Side-chain changes in a minibinder against the ribonuclease VapC

The target was VapC, a bacterial ribonuclease of the kind found in toxin–antitoxin systems. The sequence used may represent only one domain.

Target: MRAIDTNVVVRFLTGDDPVQAQASRAVIAAGDIFIATTVLLETEWVLRSGYGFEASRIGAAMRALAGLAGVTVEEPMVLARALDWHEAGMDFADALHLSKTTGCEVFLTFDRRLAKAAEALAPIKVESP

Starting 91-residue minibinder: MKFDPKKALEFIEKLEKDGNKSAKLFEQSLRIFAENGGKFDPEKMKEVYKQFPDKPVLMYAQQILFHLILNGVPPTTLEELKEYFKELIKQ

The predicted pose of the binder on its target:
Amino acid sequence: MRAIDTNVVVRFLTGDDPVQAQASRAVIAAGDIFIATTVLLETEWVLRSGYGFEASRIGAAMRALAGLAGVTVEEPMVLARALDWHEAGMDFADALHLSKTTGCEVFLTFDRRLAKAAEALAPIKVESP
Amino acid sequence: MKFDPKKALEFIEKLEKDGNKSAKLFEQSLRIFAENGGKFDPEKMKEVYKQFPDKPVLMYAQQILFHLILNGVPPTTLEELKEYFKELIKQ
Repeated sequence: MRAIDTNVVVRFLTGDDPVQAQASRAVIAAGDIFIATTVLLETEWVLRSGYGFEASRIGAAMRALAGLAGVTVEEPMVLARALDWHEAGMDFADALHLSKTTGCEVFLTFDRRLAKAAEALAPIKVESP
Repeated sequence: MKFDPKKALEFIEKLEKDGNKSAKLFEQSLRIFAENGGKFDPEKMKEVYKQFPDKPVLMYAQQILFHLILNGVPPTTLEELKEYFKELIKQ
């Protein structure tokens, strides 16, 4: 498999920079592509903070990317859970962090907004330290 | 440099004139996306995508779909898609 970085993902998704977008299409068209969870985390931030796209649209784009033939994501079930919680209103980084806690008894955080969202959405206990 | 709506419009127009199989497949992918409430269905899309005879054409069609997803635009036909890009060019 061939790993791609955040910029290749972003150019493919947005079409921004026609030369790099075309190169990104060619890379992904050849198939056998691997995308790390950390690359997906950074991709969400770039699309939200750098391009100003709405959360629901970013989530939909990442689902579609992960569903393409020839693309393998590092942790498909972690991503699927995180995208579900993100669609329901959770910040994507928080959703990913929570989704990776399979087998943990509790997630400790100072973030009351996250704790409230997780209580409604996630099966893991979320508590203040 | 941002996504180029003029180039996308030219691509669609050329596709309709030259490669009617690819134009039908692209329009089918738009309908599948719209019928699934604007969510990507990987199994249905895979069946359409594997039928494309020209891989560079497929990949640019997919990039147009990602543009539509990111911007929340749900066209169901190539005519609607052309109107969308014509409107973007006016801006």

The site combined the target's helices and loops from Arg11 to Ala29 with a second stretch around Phe53 to Ala69. The binder faced it with its N-terminal loop, helices 3 and 4, and the loop before helix 3. All structures and binding outcomes described here were computational predictions, not assay results. Each candidate was made from, and compared with, the best design at that point, called the working design.

1. The mutation L70Y replaced a leucine in the binder's helix 4 that lay against the target's Leu13, Thr14, Phe53 and Ala61. It was predicted to be strongly affinity-reducing. No reliable model of the complex emerged, so the new contacts were unknown. A large, hydroxyl-bearing ring may have been a poor fit for this mostly nonpolar pocket.

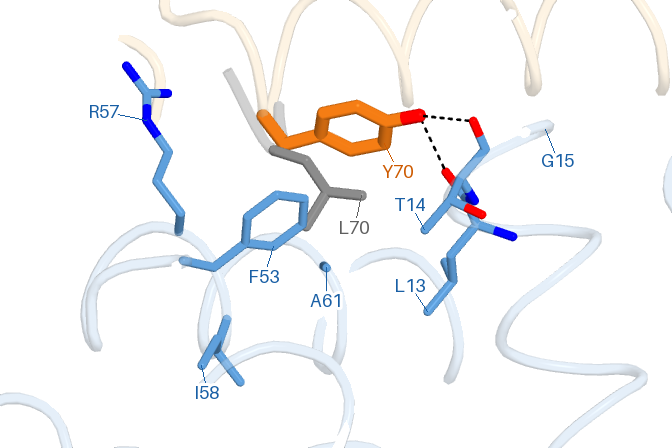
L70Y beside the target's Leu13, Thr14, Phe53 and Ala61, with the old side chain gray, the new one orange and target residues blue. Throughout, dashed lines are the polar contacts of just the one model drawn; a bond that most other predictions lack is treated as absent in the text.

2. L70I exchanged the same leucine, seated between the target's Leu13 and Phe53, for its isomer. Relative to the working design, it was predicted to bind far worse, and again no dependable bound arrangement was found. Isoleucine is similarly hydrophobic but branches closer to the backbone, which suggested that shape mattered here as well as nonpolar character.

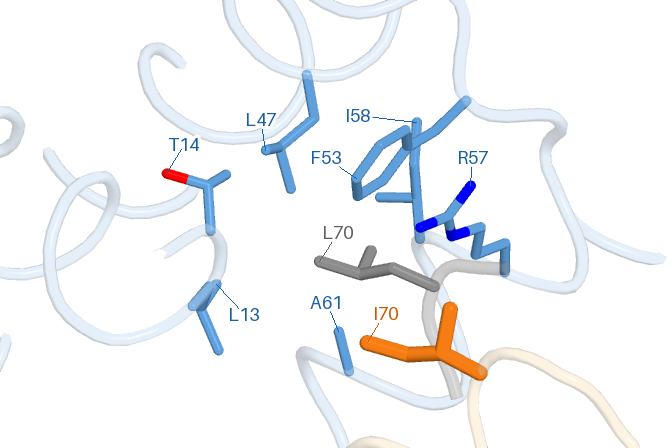
L70I among the target's Leu13, Thr14, Leu47, Phe53 and Ala61.

3. F3Y added a hydroxyl to a phenylalanine in the binder's N-terminal loop that only grazed the target's Thr14, Gly15 and Asp16. The variant was predicted to be better able to bind, and became the working design. Tyr3 rested on Gly15 and formed a backbone hydrogen bond to Asp16. The more polar ring may have helped the loop settle against this exposed edge.

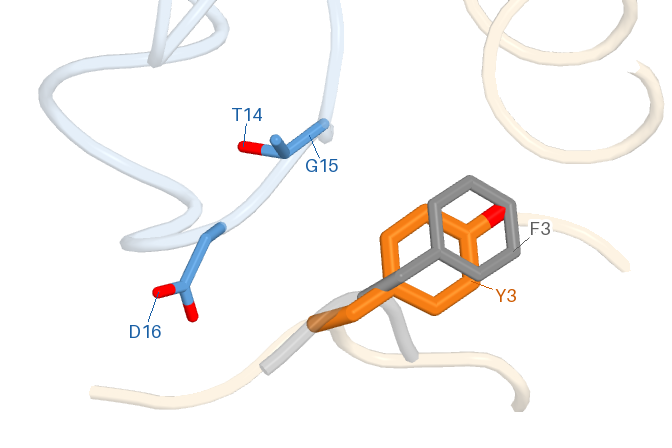
F3Y near the target's Thr14, Gly15 and Asp16.

4. M59L/L70R altered two residues of helix 4. Met59 had covered the target's Phe12, Arg25, Ile28 and Ala29, while Leu70 filled the pocket by Leu13 and Phe53. Given these mutations, the binder was expected to bind far worse, and the complex could not be modelled with confidence. Burying a charge at position 70 was a plausible cause, although the effect of M59L could not be separated.

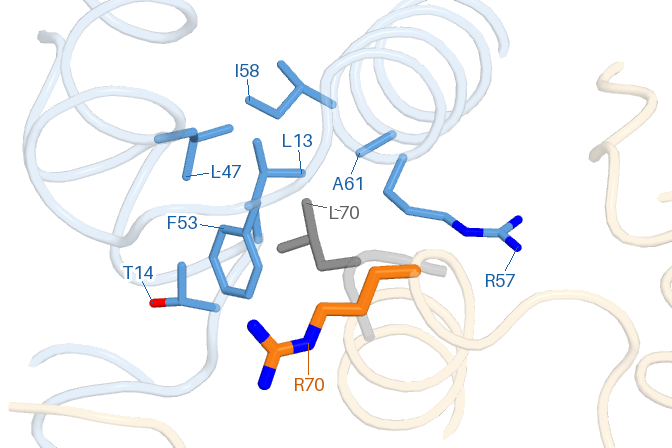
L70R, laid onto the earlier design's pose, with the target's Leu13, Thr14, Phe53 and Ala61.

5. M59Y/Y60T changed the methionine over the target's Phe12, Arg25, Ile28 and Ala29, and the adjacent tyrosine against Arg25. The pair was predicted to reduce affinity sharply. Tyr59 touched Arg25, Ala26 and Ala29 but not Phe12 or Ile28, and Thr60 scarcely reached Arg25. The binder's N-terminal loop also lost hydrogen bonds to the target's Asp16 and Asp17. A bulky ring at 59, the missing ring at 60, or both may have unsettled the fit.

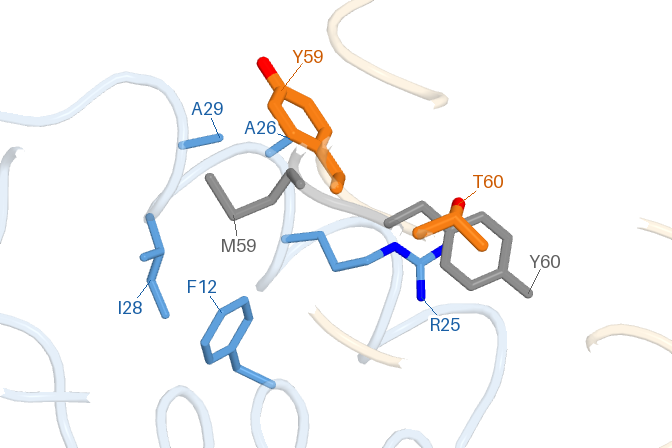
M59Y/Y60T with the target's Phe12, Arg25, Ala26, Ile28 and Ala29.

6. In M1Y/F66H, the binder's Met1 had touched the target's Pro18 and shared a backbone hydrogen bond with Asp17. Phe66, in helix 4, had nestled among the target's Phe12, Leu13, Ala61, Ala64, Leu65 and Leu68. This candidate was predicted to bind worse than the working design. Tyr1 only brushed Asp16, while His66 hydrogen-bonded to the Leu65 backbone but no longer reached Leu68. A polar ring in a hydrophobic hollow and a loosened N-terminus could each have contributed.

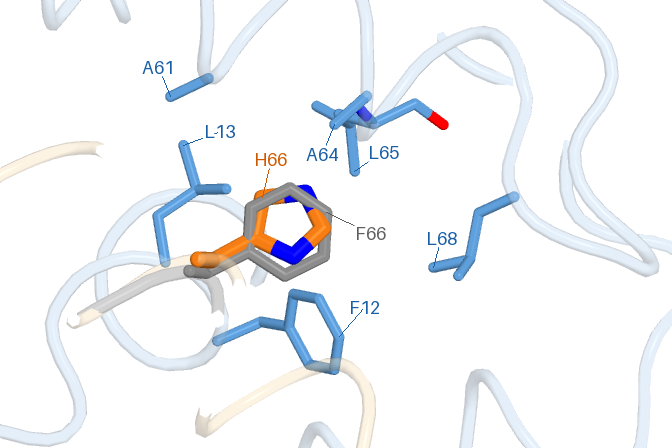
F66H among the target's Phe12, Leu13, Ala61, Ala64, Leu65 and Leu68.

7. K39E/P42N replaced a loop lysine that formed a salt bridge with the target's Glu87 and a helix 3 proline that rested on its Gly67. The binder was predicted to be better able to bind, and both mutations were carried forward. Glu39 paired with the target's Arg57 and touched Ala60, despite lying near the like charge of Glu87. Asn42 hydrogen-bonded to the Arg63 backbone, and the binder's Gly38 gained a backbone hydrogen bond to Arg57. These polar links apparently outweighed the losses, which included the bond from Tyr3 to Asp16, but neither mutation could be credited alone.

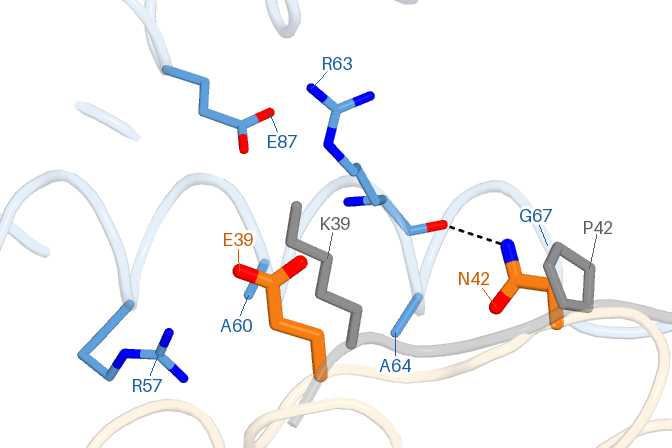
K39E/P42N with the target's Arg57, Ala60, Arg63, Gly67 and Glu87.

8. K55L/F66M changed the helix 4 lysine that hydrogen-bonded to the backbone of the target's Ala29, along with the phenylalanine in the hydrophobic hollow. With these mutations, the binder was expected to bind much more weakly. Leu55 could not make the hydrogen bond and hardly met Ala29. Met66 kept the target's Phe12, Leu13, Ala64 and Leu68 but lost Ala61 and Leu65. A flexible chain may have filled the hollow less well than a ring, though the loss at 55 could also have mattered.

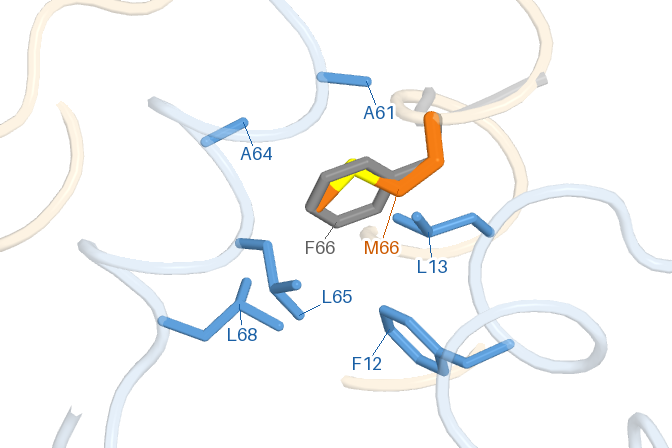
F66M with the target's Phe12, Leu13, Ala61, Ala64, Leu65 and Leu68.

9. N42D/I69T altered the asparagine bonded to the target's Arg63 backbone and a helix 4 isoleucine that covered Ala60 and Ala61 and made a backbone hydrogen bond to Arg57. The prediction was a large loss of affinity. Asp42, whose side chain cannot normally donate a hydrogen bond, made only glancing contact with Arg63. Thr69 still met both alanines, but the links from binder residues 38, 39 and 69 to Arg57 disappeared. Either mutation may have loosened this side of the interface.

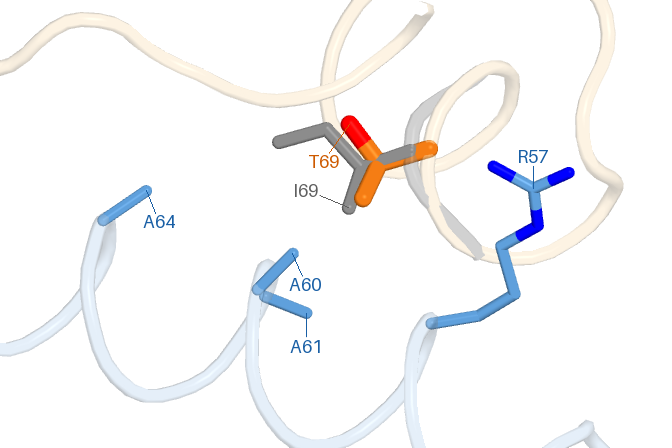
I69T beside the target's Arg57, Ala60, Ala61 and Ala64.

10. N42L alone removed the amide that bonded to the target's Arg63 backbone. Relative to the working design, it was predicted to bind worse, with Leu42 leaning on Gly67 instead. This single change suggested that the hydrogen bond was worth more here than a nonpolar contact.

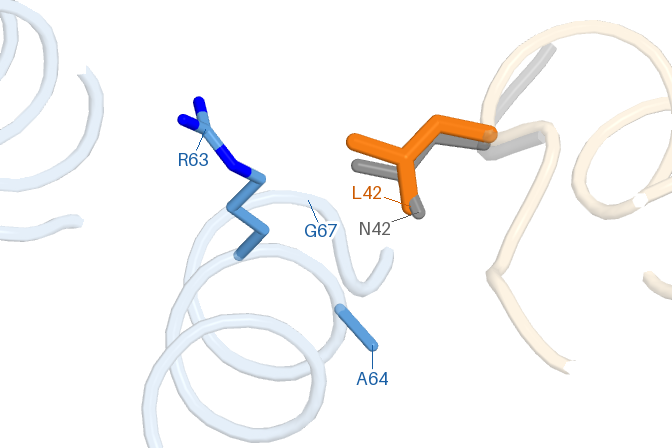
N42L near the target's Arg63, Ala64 and Gly67.

11. Q63G/I69L changed the isoleucine over the target's Ala60 and Ala61, together with a helix 4 glutamine. That glutamine had hydrogen-bonded to the target's Arg25 and the backbone of Arg11 and Phe12, and lay against Gly15. The variant was predicted to be far less able to bind. Leu69 preserved the isoleucine's contacts, whereas Gly63 retained only a slight touch on Arg25. Loss of the glutamine's network was the likelier cause, perhaps compounded by glycine's tendency to destabilize helices.

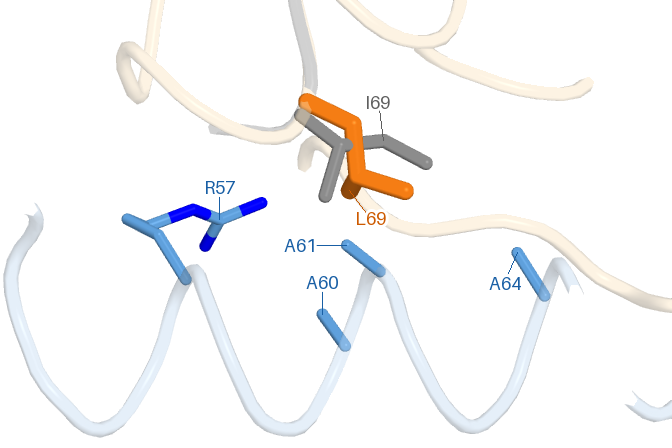
I69L beside the target's Arg57, Ala60, Ala61 and Ala64.

12. Q63L/F66V replaced the same glutamine, with its bonds to the target's Arg11, Phe12 and Arg25, and the phenylalanine between Phe12 and Leu68. The resulting binder was expected to bind far worse, and no trustworthy complex was obtained. Leucine lacks the amide's bonding groups and valine is much smaller than phenylalanine, so either change could have been responsible.

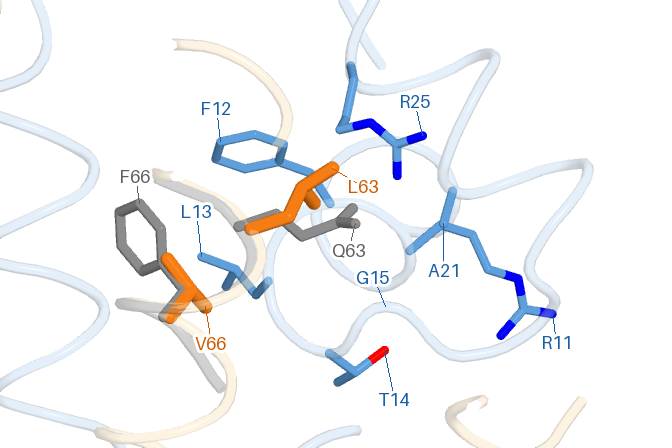
Q63L/F66V, laid onto the earlier design's pose, with the target's Arg11, Phe12, Leu13, Gly15 and Arg25.

13. M1R changed the binder's first residue, which then held the target's Asp17 through a backbone hydrogen bond. It was predicted to be affinity-enhancing and joined the working design. Arg1 formed a salt bridge with Asp17 and lay along the target's Arg11. Attraction to the acidic loop may have outweighed repulsion between the arginines.

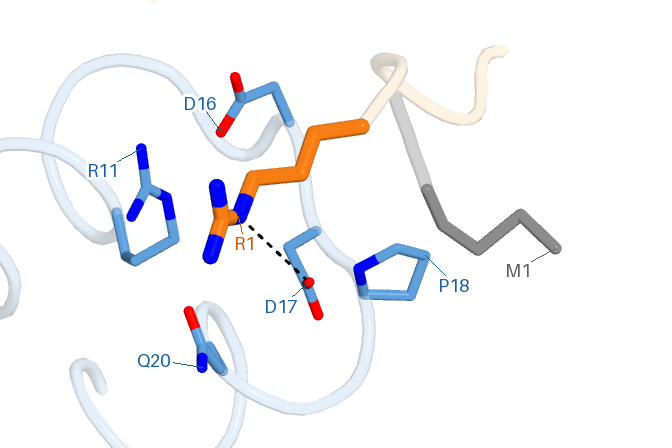
M1R near the target's Arg11, Asp16, Asp17 and Pro18.

14. F66L/I69Q replaced the ring in the target's hydrophobic hollow and the isoleucine over its Ala60 and Ala61. This candidate was predicted to bind much worse than the working design. Leu66 reached Phe12, Leu13 and Ala61 but not Ala64, Leu65 or Leu68. Gln69 hydrogen-bonded to the Ala60 backbone but left Ala61, and the binder's links to Arg57 were lost. An underfilled hollow and a polar group over the alanines were both plausible causes.

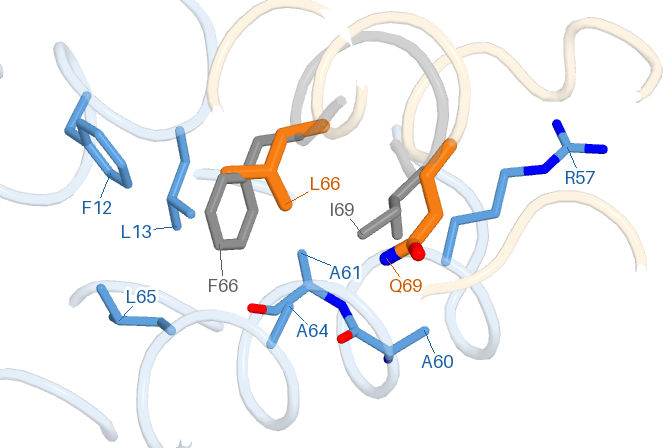
F66L/I69Q with the target's Phe12, Leu13, Arg57, Ala60, Ala61, Ala64 and Leu65.

15. K2T replaced an N-terminal loop lysine whose backbone was hydrogen-bonded to that of the target's Asp16. The variant was predicted to be less able to bind. Thr2 only skimmed Asp16, and the binder's Gln63 lost contact with the target's Gly15. The branched residue may have shifted the loop, and it also removed a positive charge near an acidic patch.

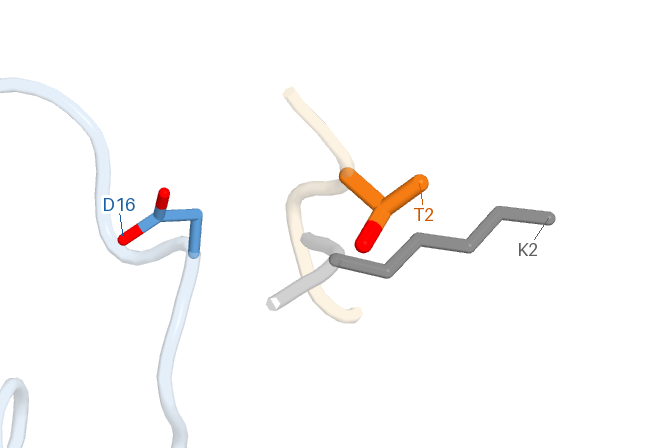
K2T beside the target's Asp16.

16. K46R/M59A changed a helix 3 lysine that grazed the target's Gly67 and the methionine over its Phe12, Arg25, Ile28 and Ala29. Given this pair, the binder was expected to bind better, and both mutations were kept. Arg46 hydrogen-bonded to the Gly67 backbone, while Ala59 touched only Arg25 and Ala29. The binder's Tyr3 regained its bond to Asp16, Asn42 met Gly67, and Tyr49 met Leu68. The new bond at 46 or a closer seating allowed by the small alanine could have explained the gain.

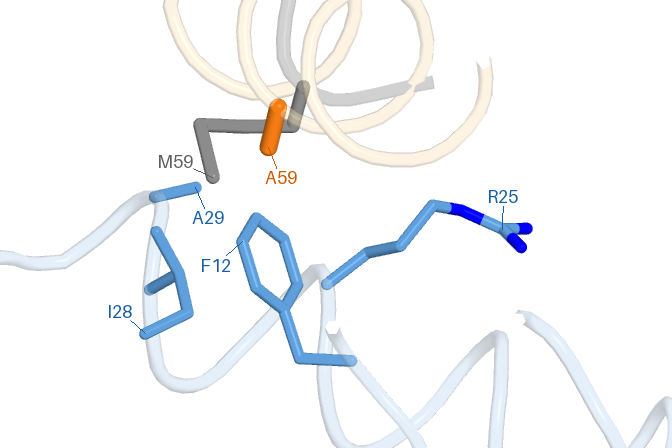
M59A with the target's Phe12, Arg25, Ile28 and Ala29.

17. R46G removed the arginine side chain that bonded to the target's Gly67 backbone. It was predicted to be roughly affinity-neutral and was not adopted. Gly46 made no lasting contact with the target. The arginine's bond therefore seemed dispensable, pointing to M59A as the likelier source of the previous gain, although that mutation was never tested alone.

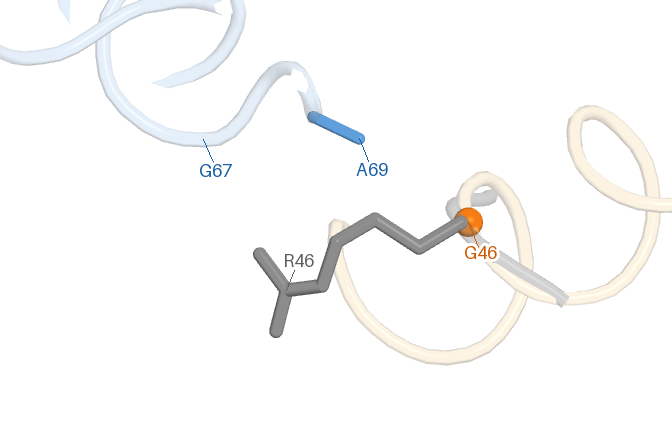
R46G near the target's Gly67 and Ala69.

The best design was candidate 16, carrying M1R/F3Y/K39E/P42N/K46R/M59A. It was predicted to bind far better than the starting design, with a confidently modelled interface.

Final design: RKYDPKKALEFIEKLEKDGNKSAKLFEQSLRIFAENGGEFDNEKMREVYKQFPDKPVLAYAQQILFHLILNGVPPTTLEELKEYFKELIKQ

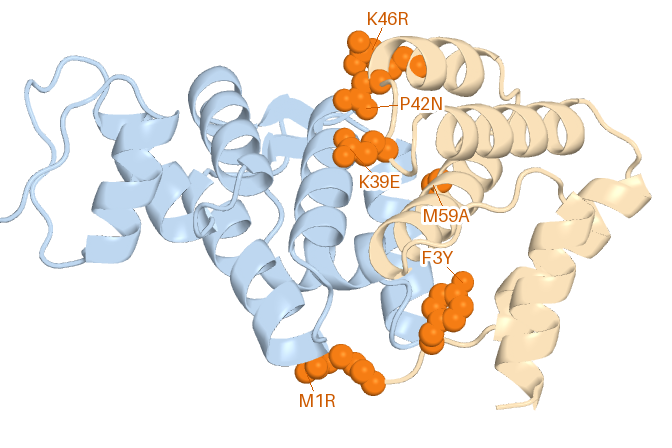
The final complex, with the target pale blue, the binder pale orange and side chains that differ from the start as orange spheres.

The predictions favored a binder anchored by helix 4. Leu70 suited the pocket at the target's Leu13 and Phe53, where even isoleucine fared badly. Phe66 spanned the hollow from the target's Phe12 to Leu68, Gln63 supplied an amide for its Arg25 and nearby backbone, and Ile69 covered its Ala60 and Ala61. Every candidate that altered one of these residues was predicted to bind worse, though only position 70 was tested alone. The models argued against smaller or polar groups at 66, loss of the amide at 63, and polar groups at 69. Position 59 appeared best kept small, with Tyr60 retained against the target's Arg25.

The predicted gains came from around this core. Arg1, Lys2 and Tyr3 suited the target's acidic Asp16–Asp17 loop. Asn42 was favored over leucine beside the target's Arg63 backbone, and was accompanied by Glu39 near its Arg57. The salt bridges first seen for Arg1 and Glu39 were absent from the final model, so those particular pairings were uncertain, and position 46 seemed to need no side chain. Overall, the predictions favored closely fitted hydrophobic anchors and a hydrogen-bonding glutamine, bordered by polar residues that could reach the target's exposed backbone.